A tryptophan sits on a strand of the target, a bacterial sulfite oxidase-like oxidoreductase, with a glutamate close by and loops making up most of the surrounding site. The binder is a 66-residue miniprotein. No design here has been made or tested; structures and binding effects alike are computed.

Target sequence: MDRNIPPGQQFIKQFPVRTAESEPTSIDPKTWTVKITGLVERPVTFGFDEIQAMDTVQVKGDFHCVETWSVPDNLWKGVKVKDLLDKVAIEEKAGYAMVKSWGGYDSDVDLEVLMSDETILAWERNGKPLEPEHGYPLRLIIPSRYAYKSVKWVIEIELMENDRPGYWEKRGYHRRADVWAEERFEK

Starting binder: QKPEYLDDGYLYDDGEFKIYLIRYKGKYGYLIFRRDGSKPVITLLDDLDDIEEYALRFIEYLERRR

Modelled complex:
Amino acid sequence: MDRNIPPGQQFIKQFPVRTAESEPTSIDPKTWTVKITGLVERPVTFGFDEIQAMDTVQVKGDFHCVETWSVPDNLWKGVKVKDLLDKVAIEEKAGYAMVKSWGGYDSDVDLEVLMSDETILAWERNGKPLEPEHGYPLRLIIPSRYAYKSVKWVIEIELMENDRPGYWEKRGYHRRADVWAEERFEK
Amino acid sequence: QKPEYLDDGYLYDDGEFKIYLIRYKGKYGYLIFRRDGSKPVITLLDDLDDIEEYALRFIEYLERRR
Repeated sequence: MDRNIPPGQQFIKQFPVRTAESEPTSIDPKTWTVKITGLVERPVTFGFDEIQAMDTVQVKGDFHCVETWSVPDNLWKGVKVKDLLDKVAIEEKAGYAMVKSWGGYDSDVDLEVLMSDETILAWERNGKPLEPEHGYPLRLIIPSRYAYKSVKWVIEIELMENDRPGYWEKRGYHRRADVWAEERFEK
Repeated sequence: QKPEYLDDGYLYDDGEFKIYLIRYKGKYGYLIFRRDGSKPVITLLDDLDDIEEYALRFIEYLERRR
């Protein structure tokens, strides 16, 4: 069966490490939390243990770097972001979210994409815990978007009405990052 | 620890992106400087031939979009 590859991408065998995000100096999964904030009636905090106790999913999803390499055939284990957000009373006017990392990195995501079935917070890849440099304990995975949207070391999801650019989007990377439309840069 | 620049590793400069091959933390990588003042970004693998190929593919993209 032929496999589709997004425009301008090439499949590779390895999973490179990228150093743009500040890595946590220590990781304690027993105290790791994700906060849901912003346009919500009441902020909610989920512990990593609580997240792991939810219905887990395994999603097969390719990983697409905006720098033209793609890692195929990843089996991600985690929870759907939709399942976290369904536990929160999100205000009707929310249309976007800022997903934030421990070290201050962030990326803005259309709420519809964030709530889609493909979008998960993952702690395993291919049957093994993520390495710390790949985002353990929690990495956002959005297979249809370039990997700068796949925020490592997630600690907060802030619901927003209007789109506000994250780290790379402020620096000219496309706000949507759709791999099938080849949306790499705004210009 | 600082990245070590490889001999003949200066691959690309178009005024917006500068791209070098490096050795860093026991691995090979390509390092990107951007004119916009962002921190340099390193992409690392164990295999030099592979990481060089990936850098050259991105350079090909950058040349075409110009």

The binder's Tyr30 hydrogen-bonds to that tryptophan, Trp69, and to the glutamate, Glu67. On its fourth strand, Ile42 and Leu44 pair backbone to backbone with target Thr19 and Val17, while Thr43 rests against target Pro16 and Trp69. Its helix lays Tyr54 on target Ile12, Phe58 on target Glu67 and Tyr61 on target Phe185. Each step is compared with the incumbent, the best design so far, and only improvements are carried forward.

Step 1. When I32V, L44H and Y54I are applied, predicted binding weakens sharply. The variant has no reliable pose, so its contacts cannot be read. Removing the helix ring that covers target Ile12 may contribute, but the two strand mutations could matter as much.

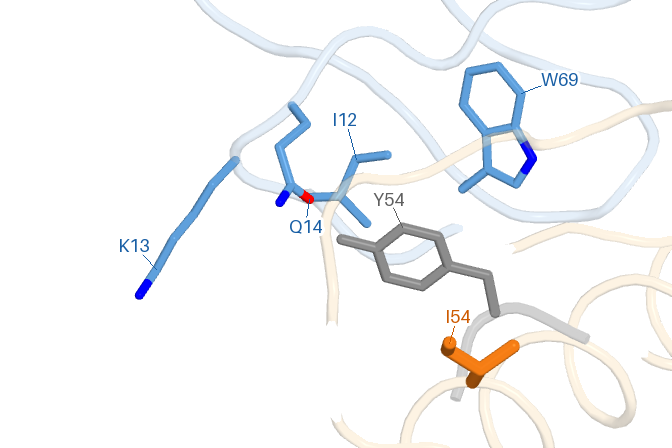
Y54I laid onto the earlier design's pose near target Ile12 and Trp69, with the old side chain gray, the new one orange and target residues blue. Each close-up shows one of several predicted models, with close polar atoms joined by dashes; only those that persist from model to model count as bonds in the text.

Step 2. Variant Y61T/R65L is predicted to be affinity-lowering. On the helix, Thr61 still meets target Thr68 and Arg184 but loses Phe185, and Leu65 leaves that same ring for target Glu182 and Arg184. Binder Phe58 picks up the ring, apparently without making up for the two longer side chains.

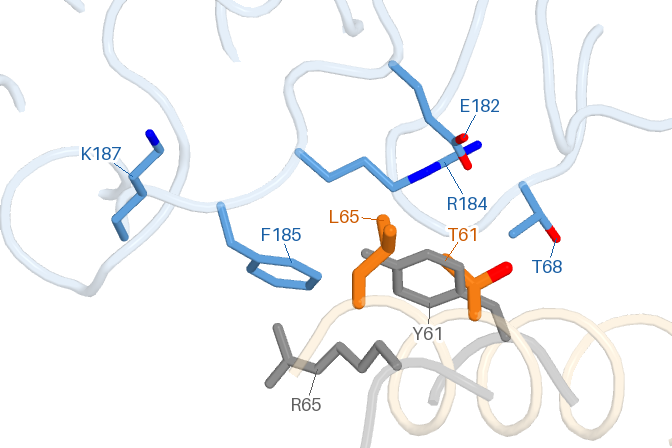
Y61T and R65L beside target Thr68, Glu182, Arg184 and Phe185.

Step 3. Per the model, I32V, L44S and L45R together probably lower affinity greatly. Again the binder cannot be placed with confidence. Two leucines on the pairing strand turn polar, which may unsettle its fit along target Gln14, Pro16 and Val17, although I32V, shared with step 1, is also suspect.

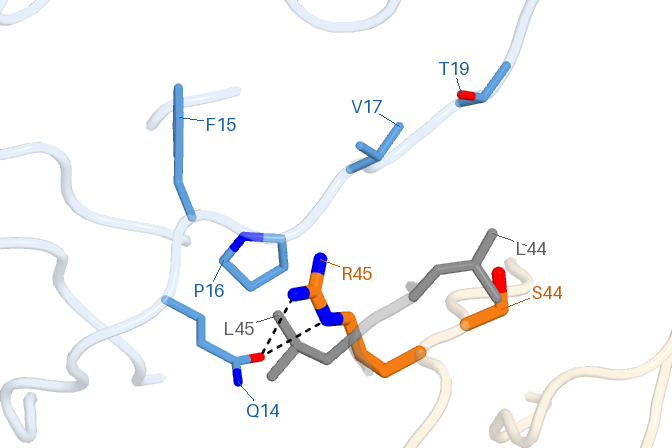
L45R and L44S along target Gln14, Pro16, Val17 and Thr19.

Step 4. With I22V and R57N applied, binding is expected to strengthen, and this variant becomes the incumbent. Asn57 keeps the arginine's hydrogen bond to target Gln10 with a shorter, neutral side chain that may be easier to hold in place. Position 22, on the second strand, has no lasting target contact before or after. The backbone of binder Lys39 also gains a hydrogen bond to target Tyr167. Neither mutation can be credited alone.

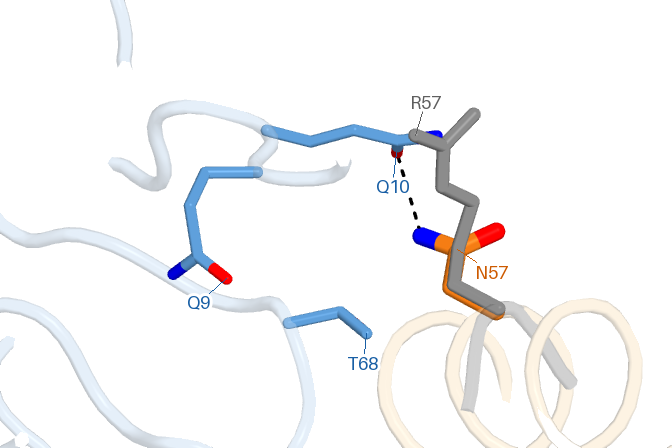
R57N near target Gln9, Gln10 and Thr68.

Step 5. Variant T43I/L44A/L45S is computed to be strongly affinity-lowering. Ala44 preserves the backbone pairing with target Val17, but Ile43 cannot make the threonine's hydrogen bond to target Arg18. Ser45 exchanges packing against target Gln14 and Pro16 for a hydrogen bond to the glutamine. An intact pairing thus seems insufficient without suitable side chains.

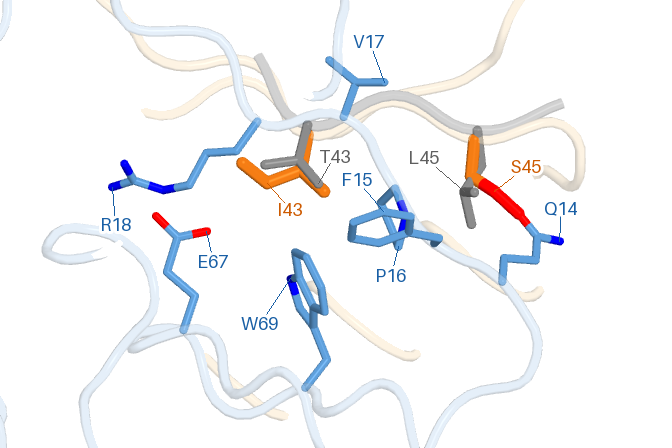
T43I and L45S facing target Gln14, Pro16, Arg18 and Trp69.

Step 6. According to the model, N57Y probably leaves affinity about the same, so Asn57 stays. The tyrosine lies against target Gln10 and Ile12 but gives up the hydrogen bond to Gln10, and binder Asp50 loses its bond to target Gln14. Added packing may offset the lost polar contacts.

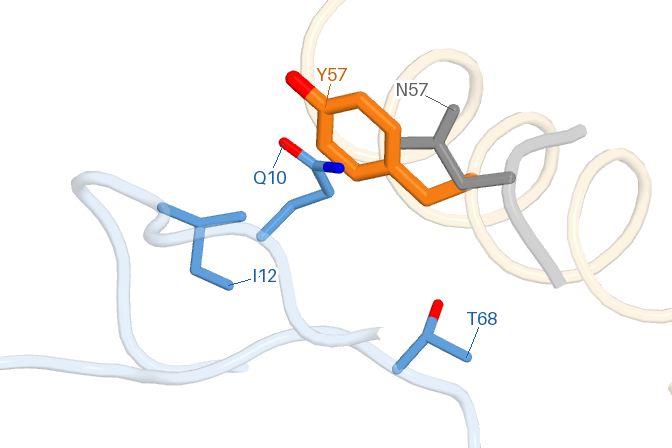
N57Y beside target Gln10, Ile12 and Thr68.

Step 7. When D50Y, N57K and F58H are applied, modelled binding falls steeply. Tyr50 replaces a hydrogen bond to target Gln14 with packing, while Lys57 still bonds to target Gln10. His58 now hydrogen-bonds to target Glu67, and binder Tyr30 loses its hold on that glutamate. Competition from the histidine is a plausible cause, though three helix positions change at once.

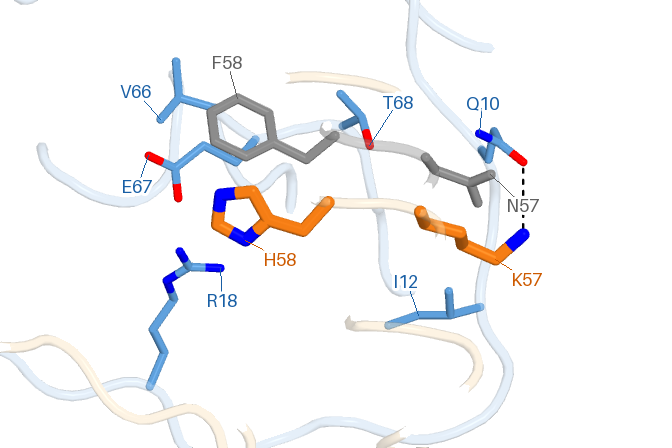
N57K and F58H with target Gln10, Ile12, Glu67 and Thr68.

Step 8. Variant R65V is predicted to be affinity-preserving and is not kept. Valine no longer reaches target Phe185, so this contact from the end of the helix looks dispensable. That points to Y61T as the likelier cost in step 2.

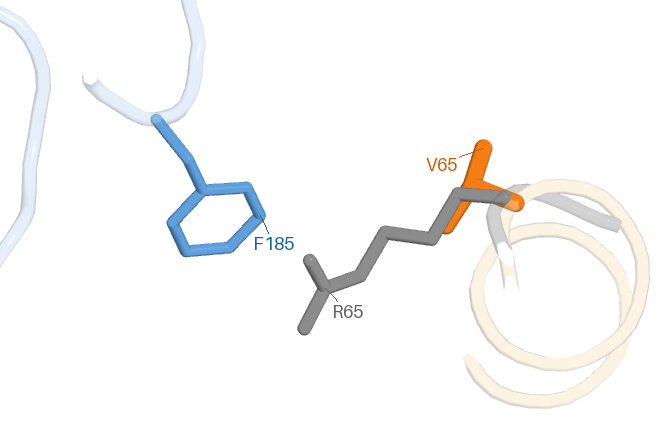
R65V near target Phe185.

Step 9. Per the model, K27R with F58K probably cuts affinity severely. In the incumbent, Lys27 on the third strand forms a salt bridge with target Glu133, and Phe58 leans on target Glu67; the variant yields no trustworthy pose. Since K27R conserves charge, losing the ring is the likelier problem, even though lysine might seem a natural partner for glutamate.

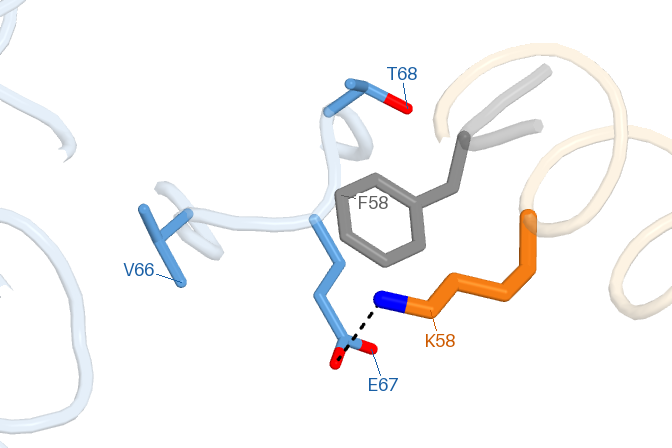
F58K near target Val66, Glu67 and Thr68.

Step 10. Once Y30M and D50L are applied, binding is expected to weaken greatly. Met30 still touches target Glu67 but has no hydroxyl for the hydrogen bonds to it and Trp69. Leu50 only grazes target Gln14. Because the Asp50 bond disappears without net cost in step 6, Tyr30 is probably the greater loss.

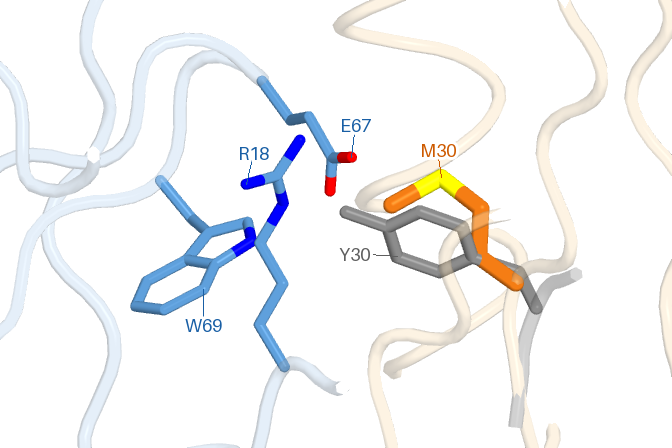
Y30M among target Arg18, Glu67 and Trp69.

Step 11. Variant Y54F/N57L is modelled as affinity-lowering. Phe54 extends its packing from target Ile12 to Gln14 and Pro16, while Leu57 stays against target Gln10 without a hydrogen bond. The bond from binder Lys39 to target Tyr167 also goes. Step 6 tolerates both losses, so they do not explain the result alone; this edge of the helix may need some polar character.

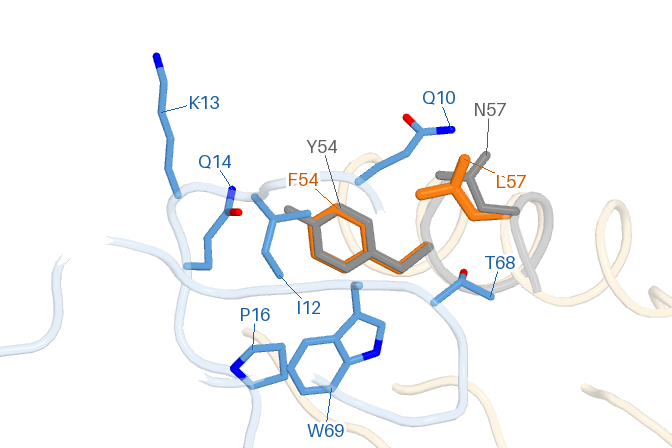
Y54F and N57L with target Gln10, Ile12, Gln14 and Pro16.

Step 12. The model suggests that I42Y does not appreciably alter affinity, and Ile42 stays. Tyrosine adds some packing against target Thr19 and retains the hydrogen bonds to it. These come from the binder's backbone, which probably explains why the side chain matters little.

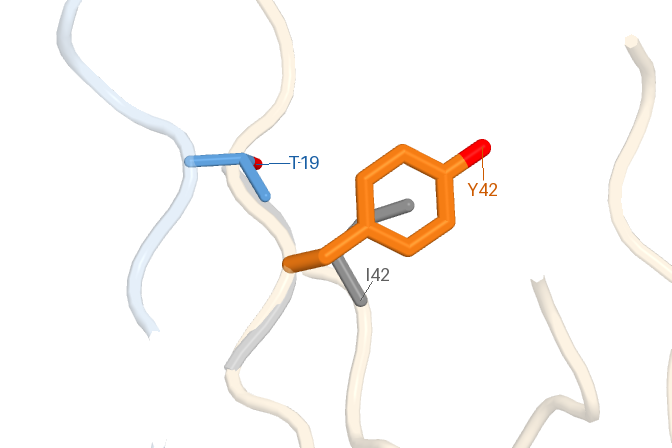
I42Y beside target Thr19.

Step 13. When T43I is applied alone, predicted binding drops sharply. Isoleucine contacts target Pro16, Arg18 and Trp69 as threonine does, but the hydrogen bond to Arg18 is gone. A larger, wholly nonpolar group seems ill suited to this spot beside a charged residue. This mutation could account for much of step 5.

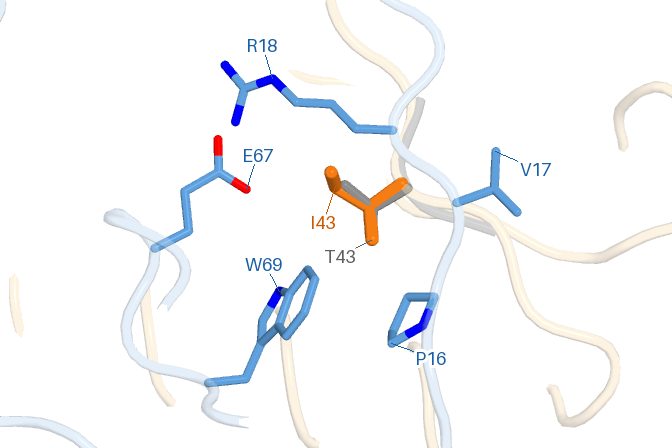
T43I against target Pro16, Arg18 and Trp69.

Step 14. Variant S38E/L44E is computed to be affinity-lowering. In the binder's loop, Glu38 trades contact with target Trp168 for a salt bridge to target Arg171. Glu44 keeps its backbone pairing and adds a hydrogen bond to target Thr19. However, binder Ile42 loses a bond to that threonine, and binder Lys39 and Thr43 lose theirs to target Tyr167 and Arg18. The new polar contacts seem not to repay those displaced.

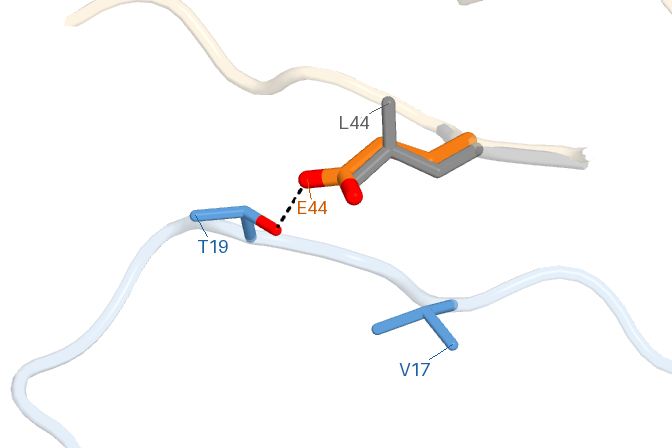
L44E next to target Val17 and Thr19.

Step 15. Per the model, R34M probably has little effect on affinity, so Arg34 remains. On the third strand, the arginine hydrogen-bonds to target Tyr173 and the backbone of target Arg171. Methionine instead nestles against target Trp168 and Tyr173, and this aromatic patch appears to accept either kind of contact.

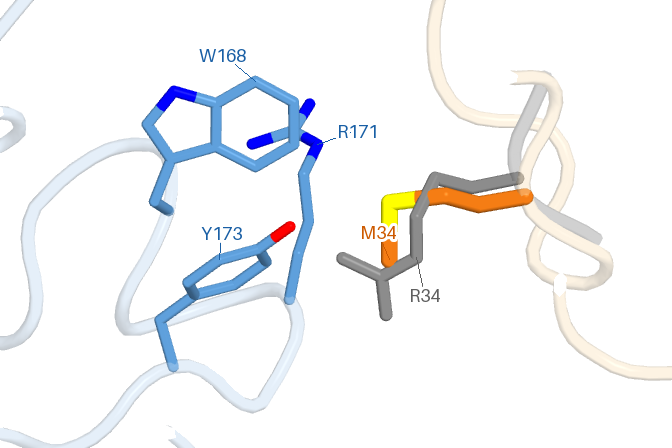
R34M near target Trp168, Arg171 and Tyr173.

Step 16. With L45A applied, binding is predicted to strengthen, and the mutation joins the incumbent. Alanine keeps contact with target Gln14 and gives up Pro16, while binder Val41 gains contact with target Arg18. The contacts do not clearly explain the gain; less bulk may let the pairing strand settle more comfortably.

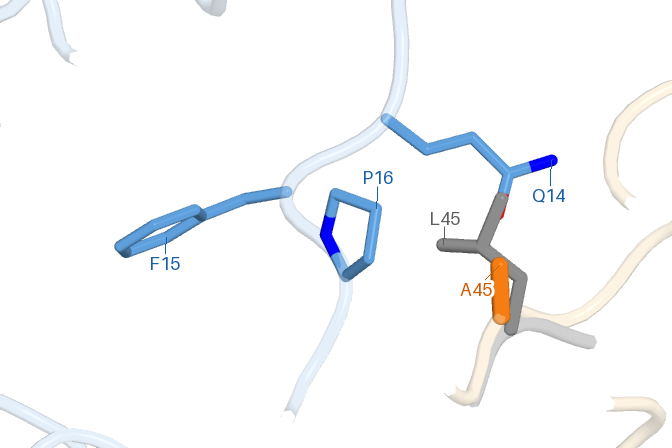
L45A beside target Gln14, Phe15 and Pro16.

Step 17. Variant K25R/V41T/F58W is predicted to be affinity-enhancing and becomes the incumbent. Trp58 extends from target Glu67 to Thr68 and Phe185. Thr41 keeps the valine's contacts with target Arg18, Ala20 and Trp168, and Arg25, in a binder loop, only brushes target Glu23. Binder Arg34 leaves the backbone of target Arg171 and forms a salt bridge with Glu67, coming close to the like-charged target Arg18. The broader ring is an appealing explanation, but it is not isolated. Binder Thr43 also loses its bond to Arg18, which suggests that the T43I penalty involves size or polarity beyond that bond.

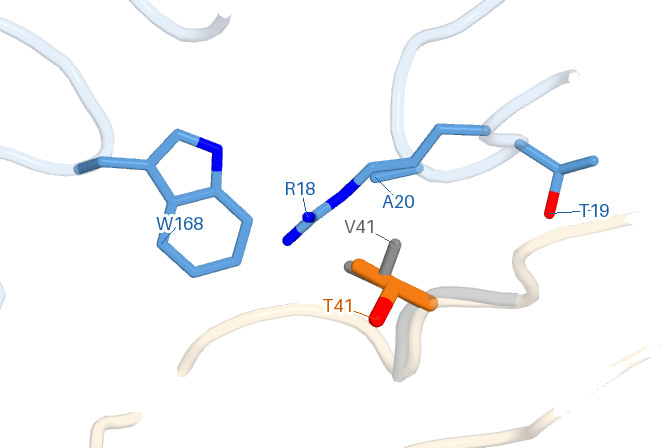
V41T among target Arg18, Thr19, Ala20 and Trp168.

This is the best design overall, carrying I22V, K25R, V41T, L45A, R57N and F58W. It is predicted to bind far better than the start, with a confidently modelled interface.

Final binder: QKPEYLDDGYLYDDGEFKIYLVRYRGKYGYLIFRRDGSKPTITLADDLDDIEEYALNWIEYLERRR

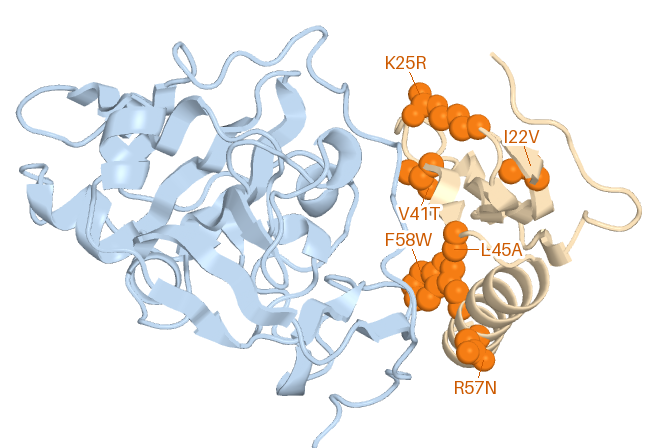
The whole final complex, with the target pale blue, the binder pale orange and side chains that differ from the start as orange spheres.

The predictions favor a binder whose positions 42 and 44 pair through the backbone with target Thr19 and Val17, with a small polar threonine at 43 against target Pro16 and Trp69, and alanine rather than leucine at 45. On the less direct evidence of combined mutations, they favor Tyr30 bonding to target Glu67 and Trp69, a large aromatic at 58, Tyr61 over target Phe185, Tyr54 on target Ile12, and asparagine or tyrosine at 57 beside target Gln10. Binder positions 34, 42 and 65 each tolerate the substitution tried. The clearest thing to avoid is isoleucine at 43. Variants that put histidine or lysine at 58, or replace Tyr30, Ile32, Leu44 or Asp50, are also predicted to bind less well, though always in company with other mutations.